# Designing a minibinder for 4-carboxymuconolactone decarboxylase

The target is 4-carboxymuconolactone decarboxylase from Bacteroidota, possibly a single domain of it. The site is a largely hydrophobic helical surface bordered by a short loop.

Target sequence: MKETFGEQIDEMRKNAPDDQKHIQDYLASNCFGDYYTRNGLDMKTRELLTYSMLISMGGTDSQVRGHIQGNLNVGNNRETLIGITTQLLPYIGYPRTLNALACLNEVLPEK

Starting 92-residue minibinder: GFEDLFEDPENLTDEDKREIIQRLSQLLDALRRDPNDEEVKRQAVEIALAIARMPPPSDTDDIVELPALFAAAAKYLDGASMTQVLSELESQ

All structures and binding changes here come from a model's assessment of each interface, not from experiment.

At the start, binder helices 4 and 5 cover target L49, T50, M53 and their neighbors. The end of helix 3 and the following loop form backbone hydrogen bonds with target G40 and L41. Each mutant carries swaps in the binder and is compared with the template, the best design so far.

## 1. P56E and F70L

Binder loop residue P56 rests on target L41, while F70 in helix 4 lies against target L49 and M53. The pair is predicted to impair binding.

L70 keeps both partners, and E56 hydrogen-bonds to target D42 and T45. However, the binder shifts, and its A52 and R53 lose their backbone bonds to the target loop. The new polar contacts apparently do not compensate, so the template stays.

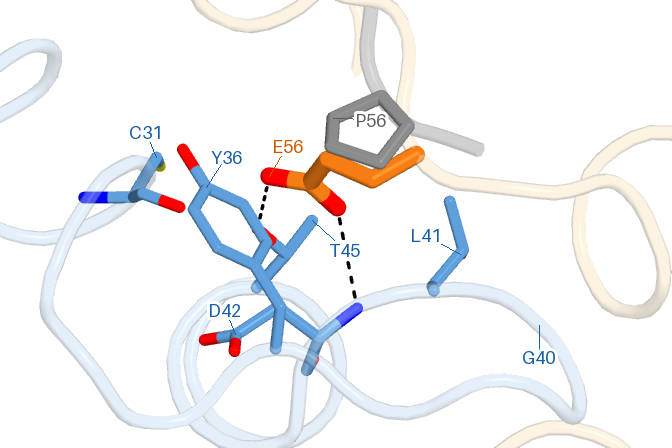
P56E near target L41, D42 and T45, with the old side chain gray, the new one orange and target residues blue. Throughout, dashed lines are the polar contacts of just the one model drawn; the description keeps to bonds found in a majority of the models.

## 2. L28M and I51L

L28 in binder helix 2 contacts target F5, and I51 in helix 3 only grazes target L41. Predicted affinity is much lower for this mutant.

Neither new side chain holds a target contact, and binder residues 52–54 lose their backbone bonds to target G40 and L41. Even conservative swaps may disturb the helix packing that positions this segment.

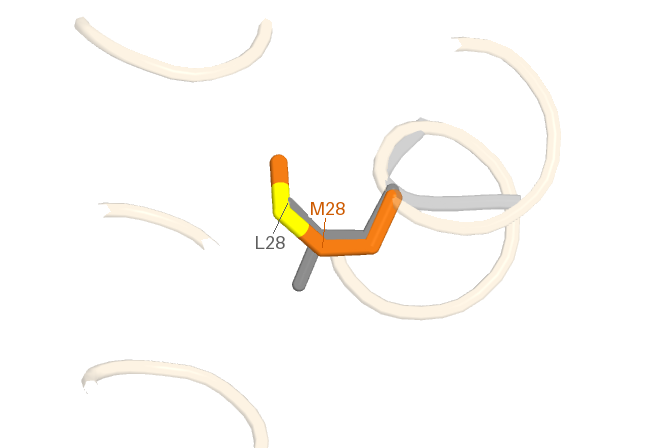
L28M, with the old binder overlaid on the new pose and no target residue close enough to draw.

## 3. I51F and S58L

Binder I51 sits at the edge of target L41, and loop residue S58 has no lasting target contact. These swaps are expected to hurt binding badly.

F51 still only brushes target L41, and L58 finds no partner. Binder L28 and R32 reach target Y91 in a shifted pose, but the same backbone bonds disappear as in mutant 2. The shared change at position 51 is a plausible cause.

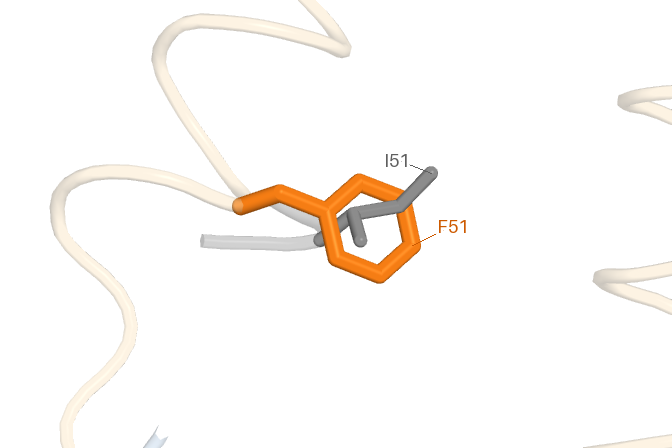
I51F, with the old binder overlaid on the new pose and no target residue within drawing range.

## 4. D29A and E90N

D29 in binder helix 2 skims target T4 and F5, while E90 in helix 5 hydrogen-bonds to target H67. Together the swaps are predicted to improve binding, and this mutant becomes the template.

A29 makes no stable contact, and N90 lightly touches target E47, T50 and H67. The pose shifts, and binder R53 loses its bond to target G40. These contacts do not explain the gain, though removing an acid near target E47 may ease repulsion.

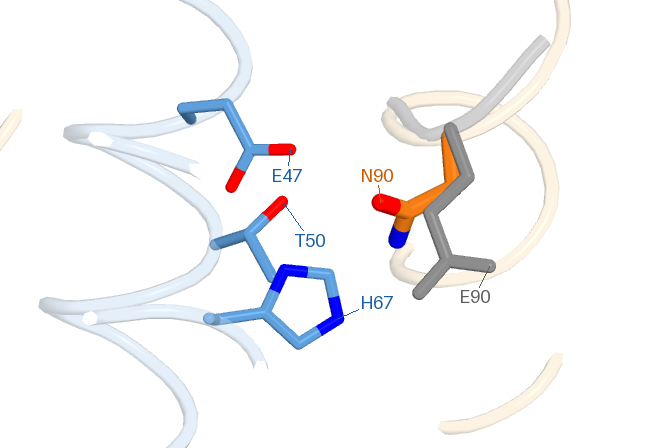
E90N beside target E47, T50 and H67.

## 5. I63K and N90K

I63 in binder helix 4 has no regular target partner, and N90 sits loosely by target E47, T50 and H67. Predicted affinity decreases sharply.

The model cannot place this mutant confidently. K63 may disrupt the binder's own packing, or K90 may sit poorly near target R46. The template is retained.

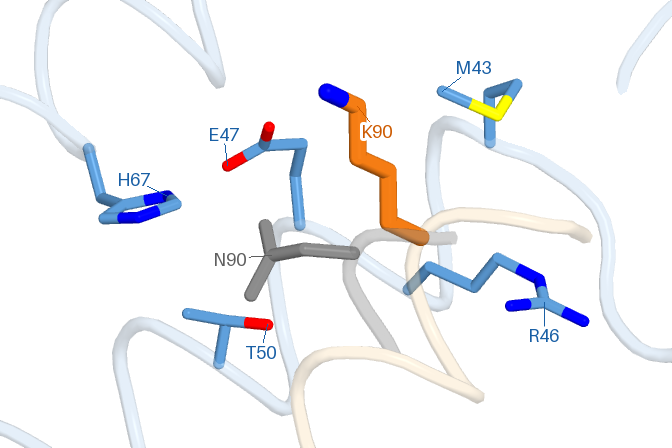
N90K overlaid on the earlier pose, near target R46, E47 and H67.

## 6. L28V and I51F

In the current template, binder L28 makes no consistent target contact, and I51 just reaches target L41. The combination is predicted to diminish binding greatly.

No reliable pose emerges. Every mutant altering position 51 has now fared badly, which suggests a structural role for isoleucine, although it is never swapped alone.

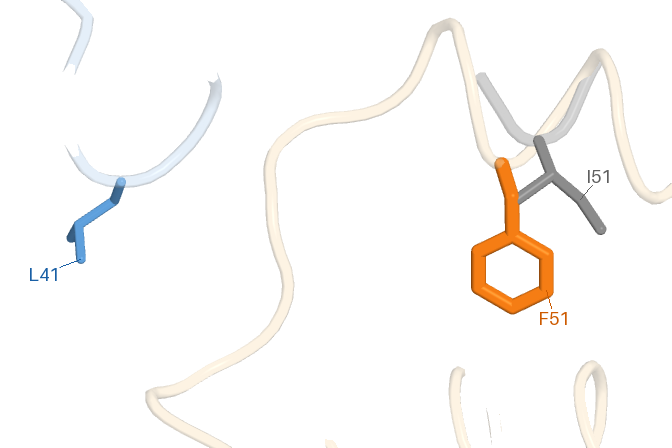
I51F next to target L41.

## 7. L86K and L89F

Both positions lie in binder helix 5. L86 packs against target T50 and M53, while L89 contacts target R46 and L49 and bonds to R46 through its backbone. Predicted affinity is far lower.

The binder adopts a different pose, with K86 on target S29 and F89 against target C31, F32 and Y35. A charge on the hydrophobic face and a bulkier neighbor probably spoil the original fit.

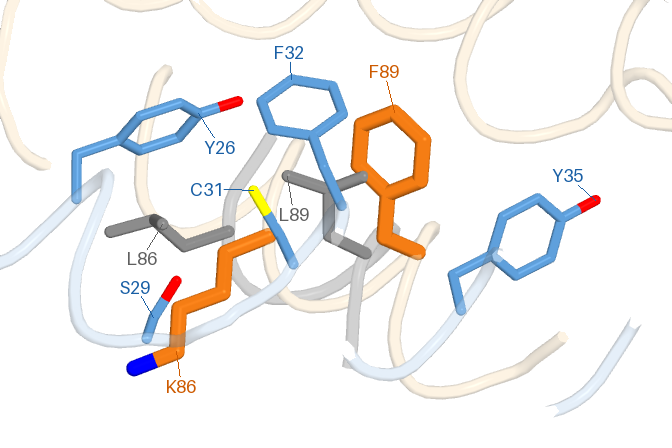
L86K and L89F near target S29, C31, F32 and Y35, with the old binder overlaid on the new pose.

## 8. L28K and Y76F

Neither binder L28 nor Y76, in helix 4, holds a steady contact with the target. Changing both is predicted to impair binding severely.

The placement is too uncertain to interpret. Methionine, valine and lysine at position 28 all accompany large predicted losses, so leucine may help organize the binder's fold.

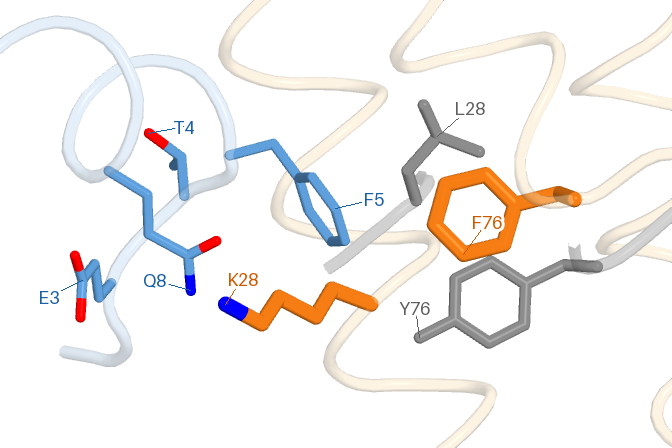
L28K and Y76F overlaid on the earlier pose, with target E3, T4, F5 and Q8.

## 9. A68V and L89I

A68 in binder helix 4 touches target Y91, and L89 lies against target R46 and L49. The mutant is expected to hurt binding substantially.

V68 adds contacts with target I9 and L88, and binder helix 2 engages target F5. Meanwhile, I89 loses target L49, and backbone bonds from binder A52 and M54 to target L41, and from binder E88 to target R46, vanish. Isoleucine's branch close to the backbone may fit this spot poorly.

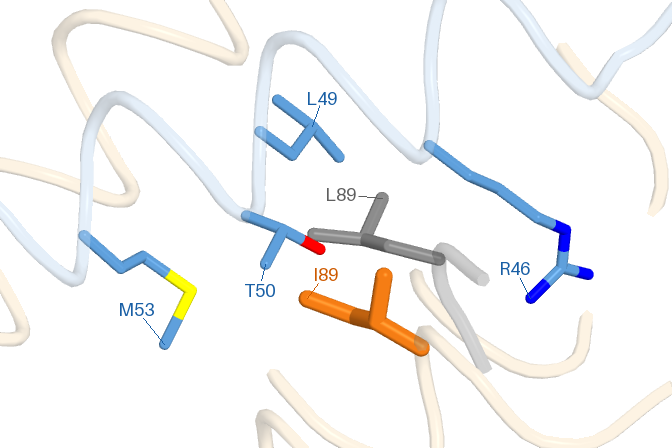
L89I among target R46, L49, T50 and M53.

## 10. K75R and M82V

K75 in binder helix 4 now only brushes target S56 and Y91, while M82 in helix 5 covers target M53 and M57. Predicted affinity increases, making this mutant the new template.

R75 also reaches lightly toward target I92, and V82 keeps only target M57. The pose shifts, and binder A71 leaves target S52. A compact, less flexible valine may seat helix 5 better, but the contacts offer no clear explanation, and either swap could be responsible.

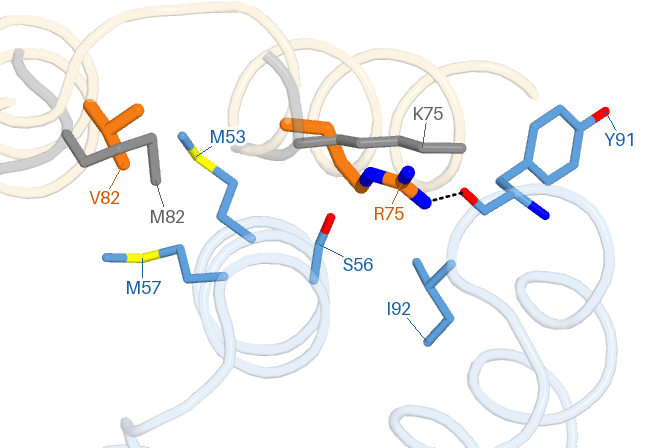
K75R and M82V with target M53, S56, M57, Y91 and I92.

## 11. A68I and T83W

Binder A68 meets target Y91, whereas T83 in helix 5 has no persistent partner. Predicted affinity is essentially unchanged, so the template stands.

I68 spreads across target Q87, L88 and Y91, and W83 reaches target M57 and Q63. Losing the bond between binder S91 and target R46 may offset this extra packing. Since position 68 accepts a branched side chain here, L89I becomes the likelier problem in mutant 9.

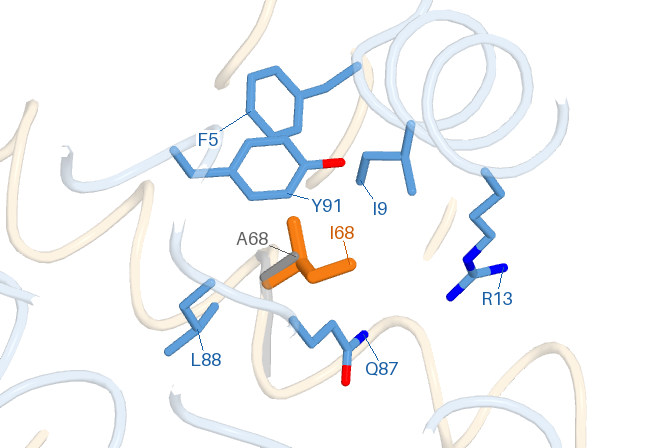
A68I near target Q87, L88 and Y91, with the old binder overlaid on the new pose.

## 12. F70W and A71Q

In binder helix 4, F70 sits on target L49 and M53. A71 contacts target L88, and its backbone bonds to target S56. A large decrease in predicted affinity follows.

The model finds no dependable arrangement. Both swaps add bulk at the center of the interface, where there is probably little spare room.

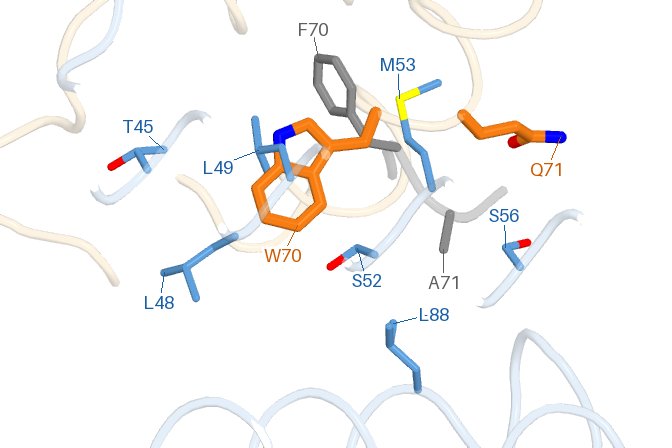
F70W and A71Q overlaid on the earlier pose, near target L49, M53, S56 and L88.

## 13. A74L and R75E

A74 in binder helix 4 packs against target M53, and R75 skirts target S56, Y91 and I92. These swaps are predicted to diminish binding strongly.

The resulting pose is uncertain. Leucine may crowd target M53, although the charge reversal at position 75 could also contribute.

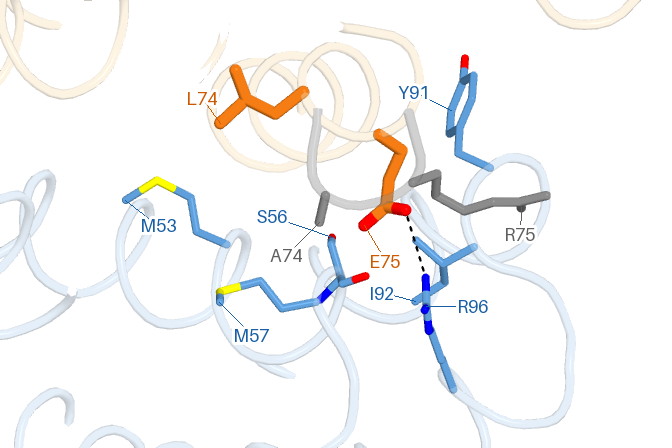
A74L and R75E beside target M53, S56, Y91 and I92.

## 14. A74L and L89I

Binder A74 faces target M53, and L89 spans target R46 and L49. Replacing both is expected to hurt binding considerably.

Again, no trustworthy pose results. Each swap has already appeared in another poor mutant, which casts suspicion on both without separating their effects.

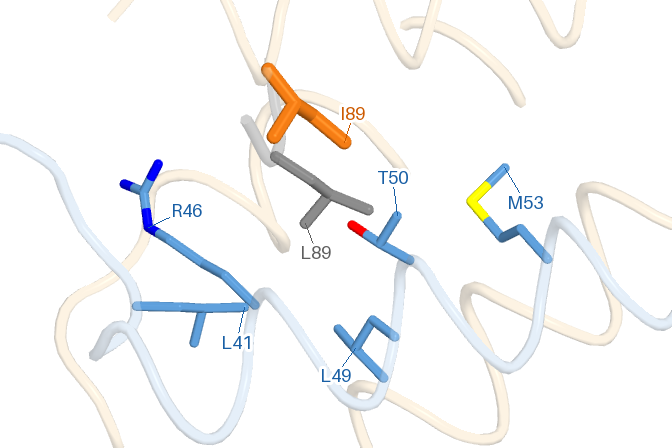
L89I overlaid on the earlier pose, near target L41, R46, L49 and M53.

## 15. P67S and Q92R

P67 in binder helix 4 contacts target L49 and I84, and the terminal Q92 grazes target Y36. Predicted affinity stays about level, and the swaps are not carried forward.

S67 retains only target I84, and R92 approaches the like-charged target R38. Binder P56 gains target D42 and A71 regains target S52, perhaps balancing those drawbacks.

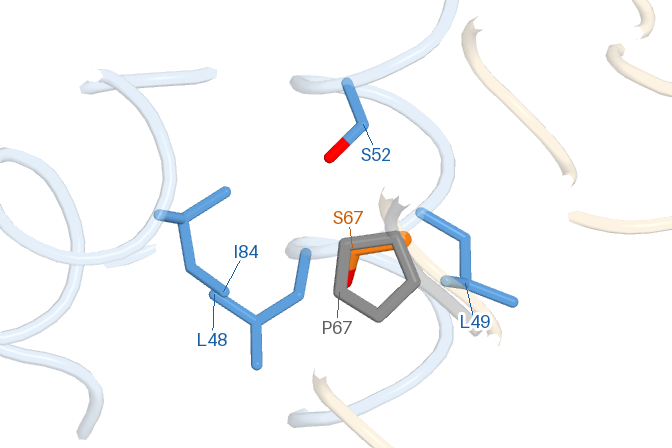
P67S among target L48, L49, S52 and I84.

## 16. P56F and Q92E

Binder P56 rests against target L41, while Q92 lies at the fringe of target Y36. This mutant is predicted to impair binding heavily.

F56 keeps target L41, but E92 holds no contact. In the shifted pose, binder R75 packs against target I92, while binder S91 loses its bond to target R46. Both replacements of P56 accompany predicted losses, so proline's rigidity may help shape the loop.

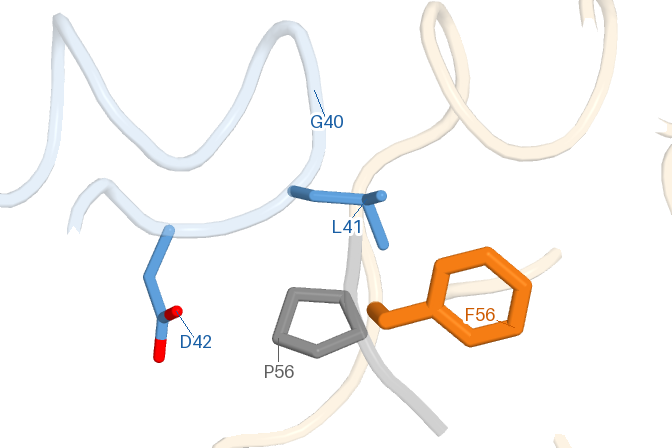
P56F beside target G40, L41 and D42.

## 17. A52H and P67L

A52 in binder helix 3 makes a backbone bond with target L41, and P67 nestles against target L49 and I84. Predicted affinity falls steeply.

No convincing placement is found. Position 67 tolerates a small serine in mutant 15, so leucine may be too large there. Histidine could equally obstruct the approach to the target loop.

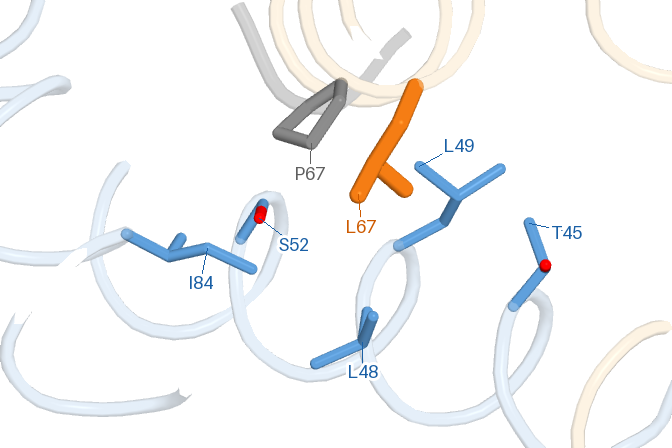
P67L overlaid on the earlier pose, near target T45, L49, S52 and I84.

## 18. P55K and E88M

Binder loop residue P55 lightly touches target G40, and the backbone of E88 in helix 5 bonds to target R46. The swaps are predicted to diminish binding, leaving the template in place.

The pose shifts, with K55 brushing target R38 and G40, and M88 only grazing target R46. Adding a positive charge and removing a negative one near these arginines may be unfavorable, as may loosening the loop.

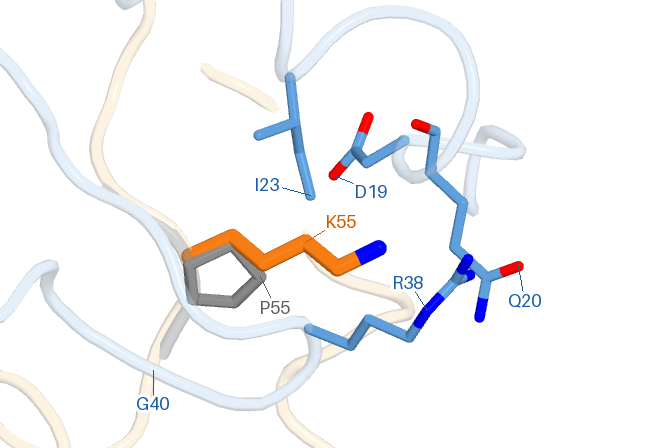
P55K near target R38 and G40, with the old binder overlaid on the new pose.

## What this target wants from a binder

The best design is mutant 10, which carries D29A, E90N, K75R and M82V. Its interface is confidently modelled, and its predicted affinity is higher than the starting design's.

Final sequence: GFEDLFEDPENLTDEDKREIIQRLSQLLAALRRDPNDEEVKRQAVEIALAIARMPPPSDTDDIVELPALFAAAARYLDGASVTQVLSELNSQ

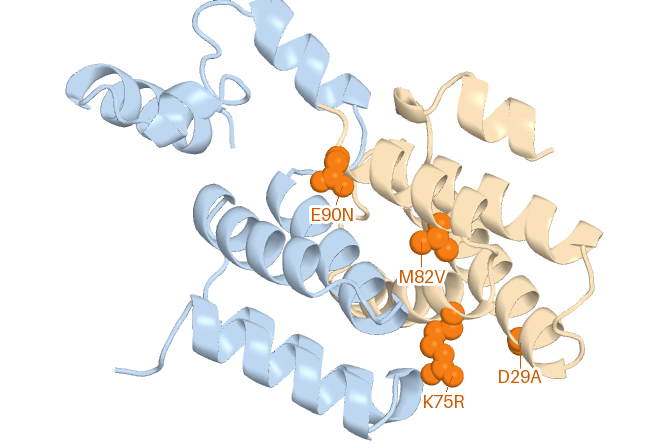
The final complex, with the target pale blue, the binder pale orange and side chains that differ from the start as orange spheres.

The predictions favor a close hydrophobic fit over target L49, T50, M53 and M57, supplied by binder L66, F70, V82, V85, L86 and L89. Small side chains suit binder positions 67, 71 and 74, which face target I84, L88 and M53, respectively. Position 68, against target Y91, appears to have more room.

Backbone hydrogen bonds secure the edge of this patch: binder A52 and M54 pair with target L41, and binder E88, L89 and S91 engage target R46. Keeping P55 and P56, along with the likely structural supports L28 and I51, is favored. At the periphery, the best design has neutral residues at binder positions 29 and 90 and arginine at 75.

Because the swaps come in pairs, these individual preferences remain inferences. Overall, the predictions argue against adding bulk at the center, placing charge on the hydrophobic face, or gaining outlying contacts at the cost of the backbone bonds to target L41 and R46.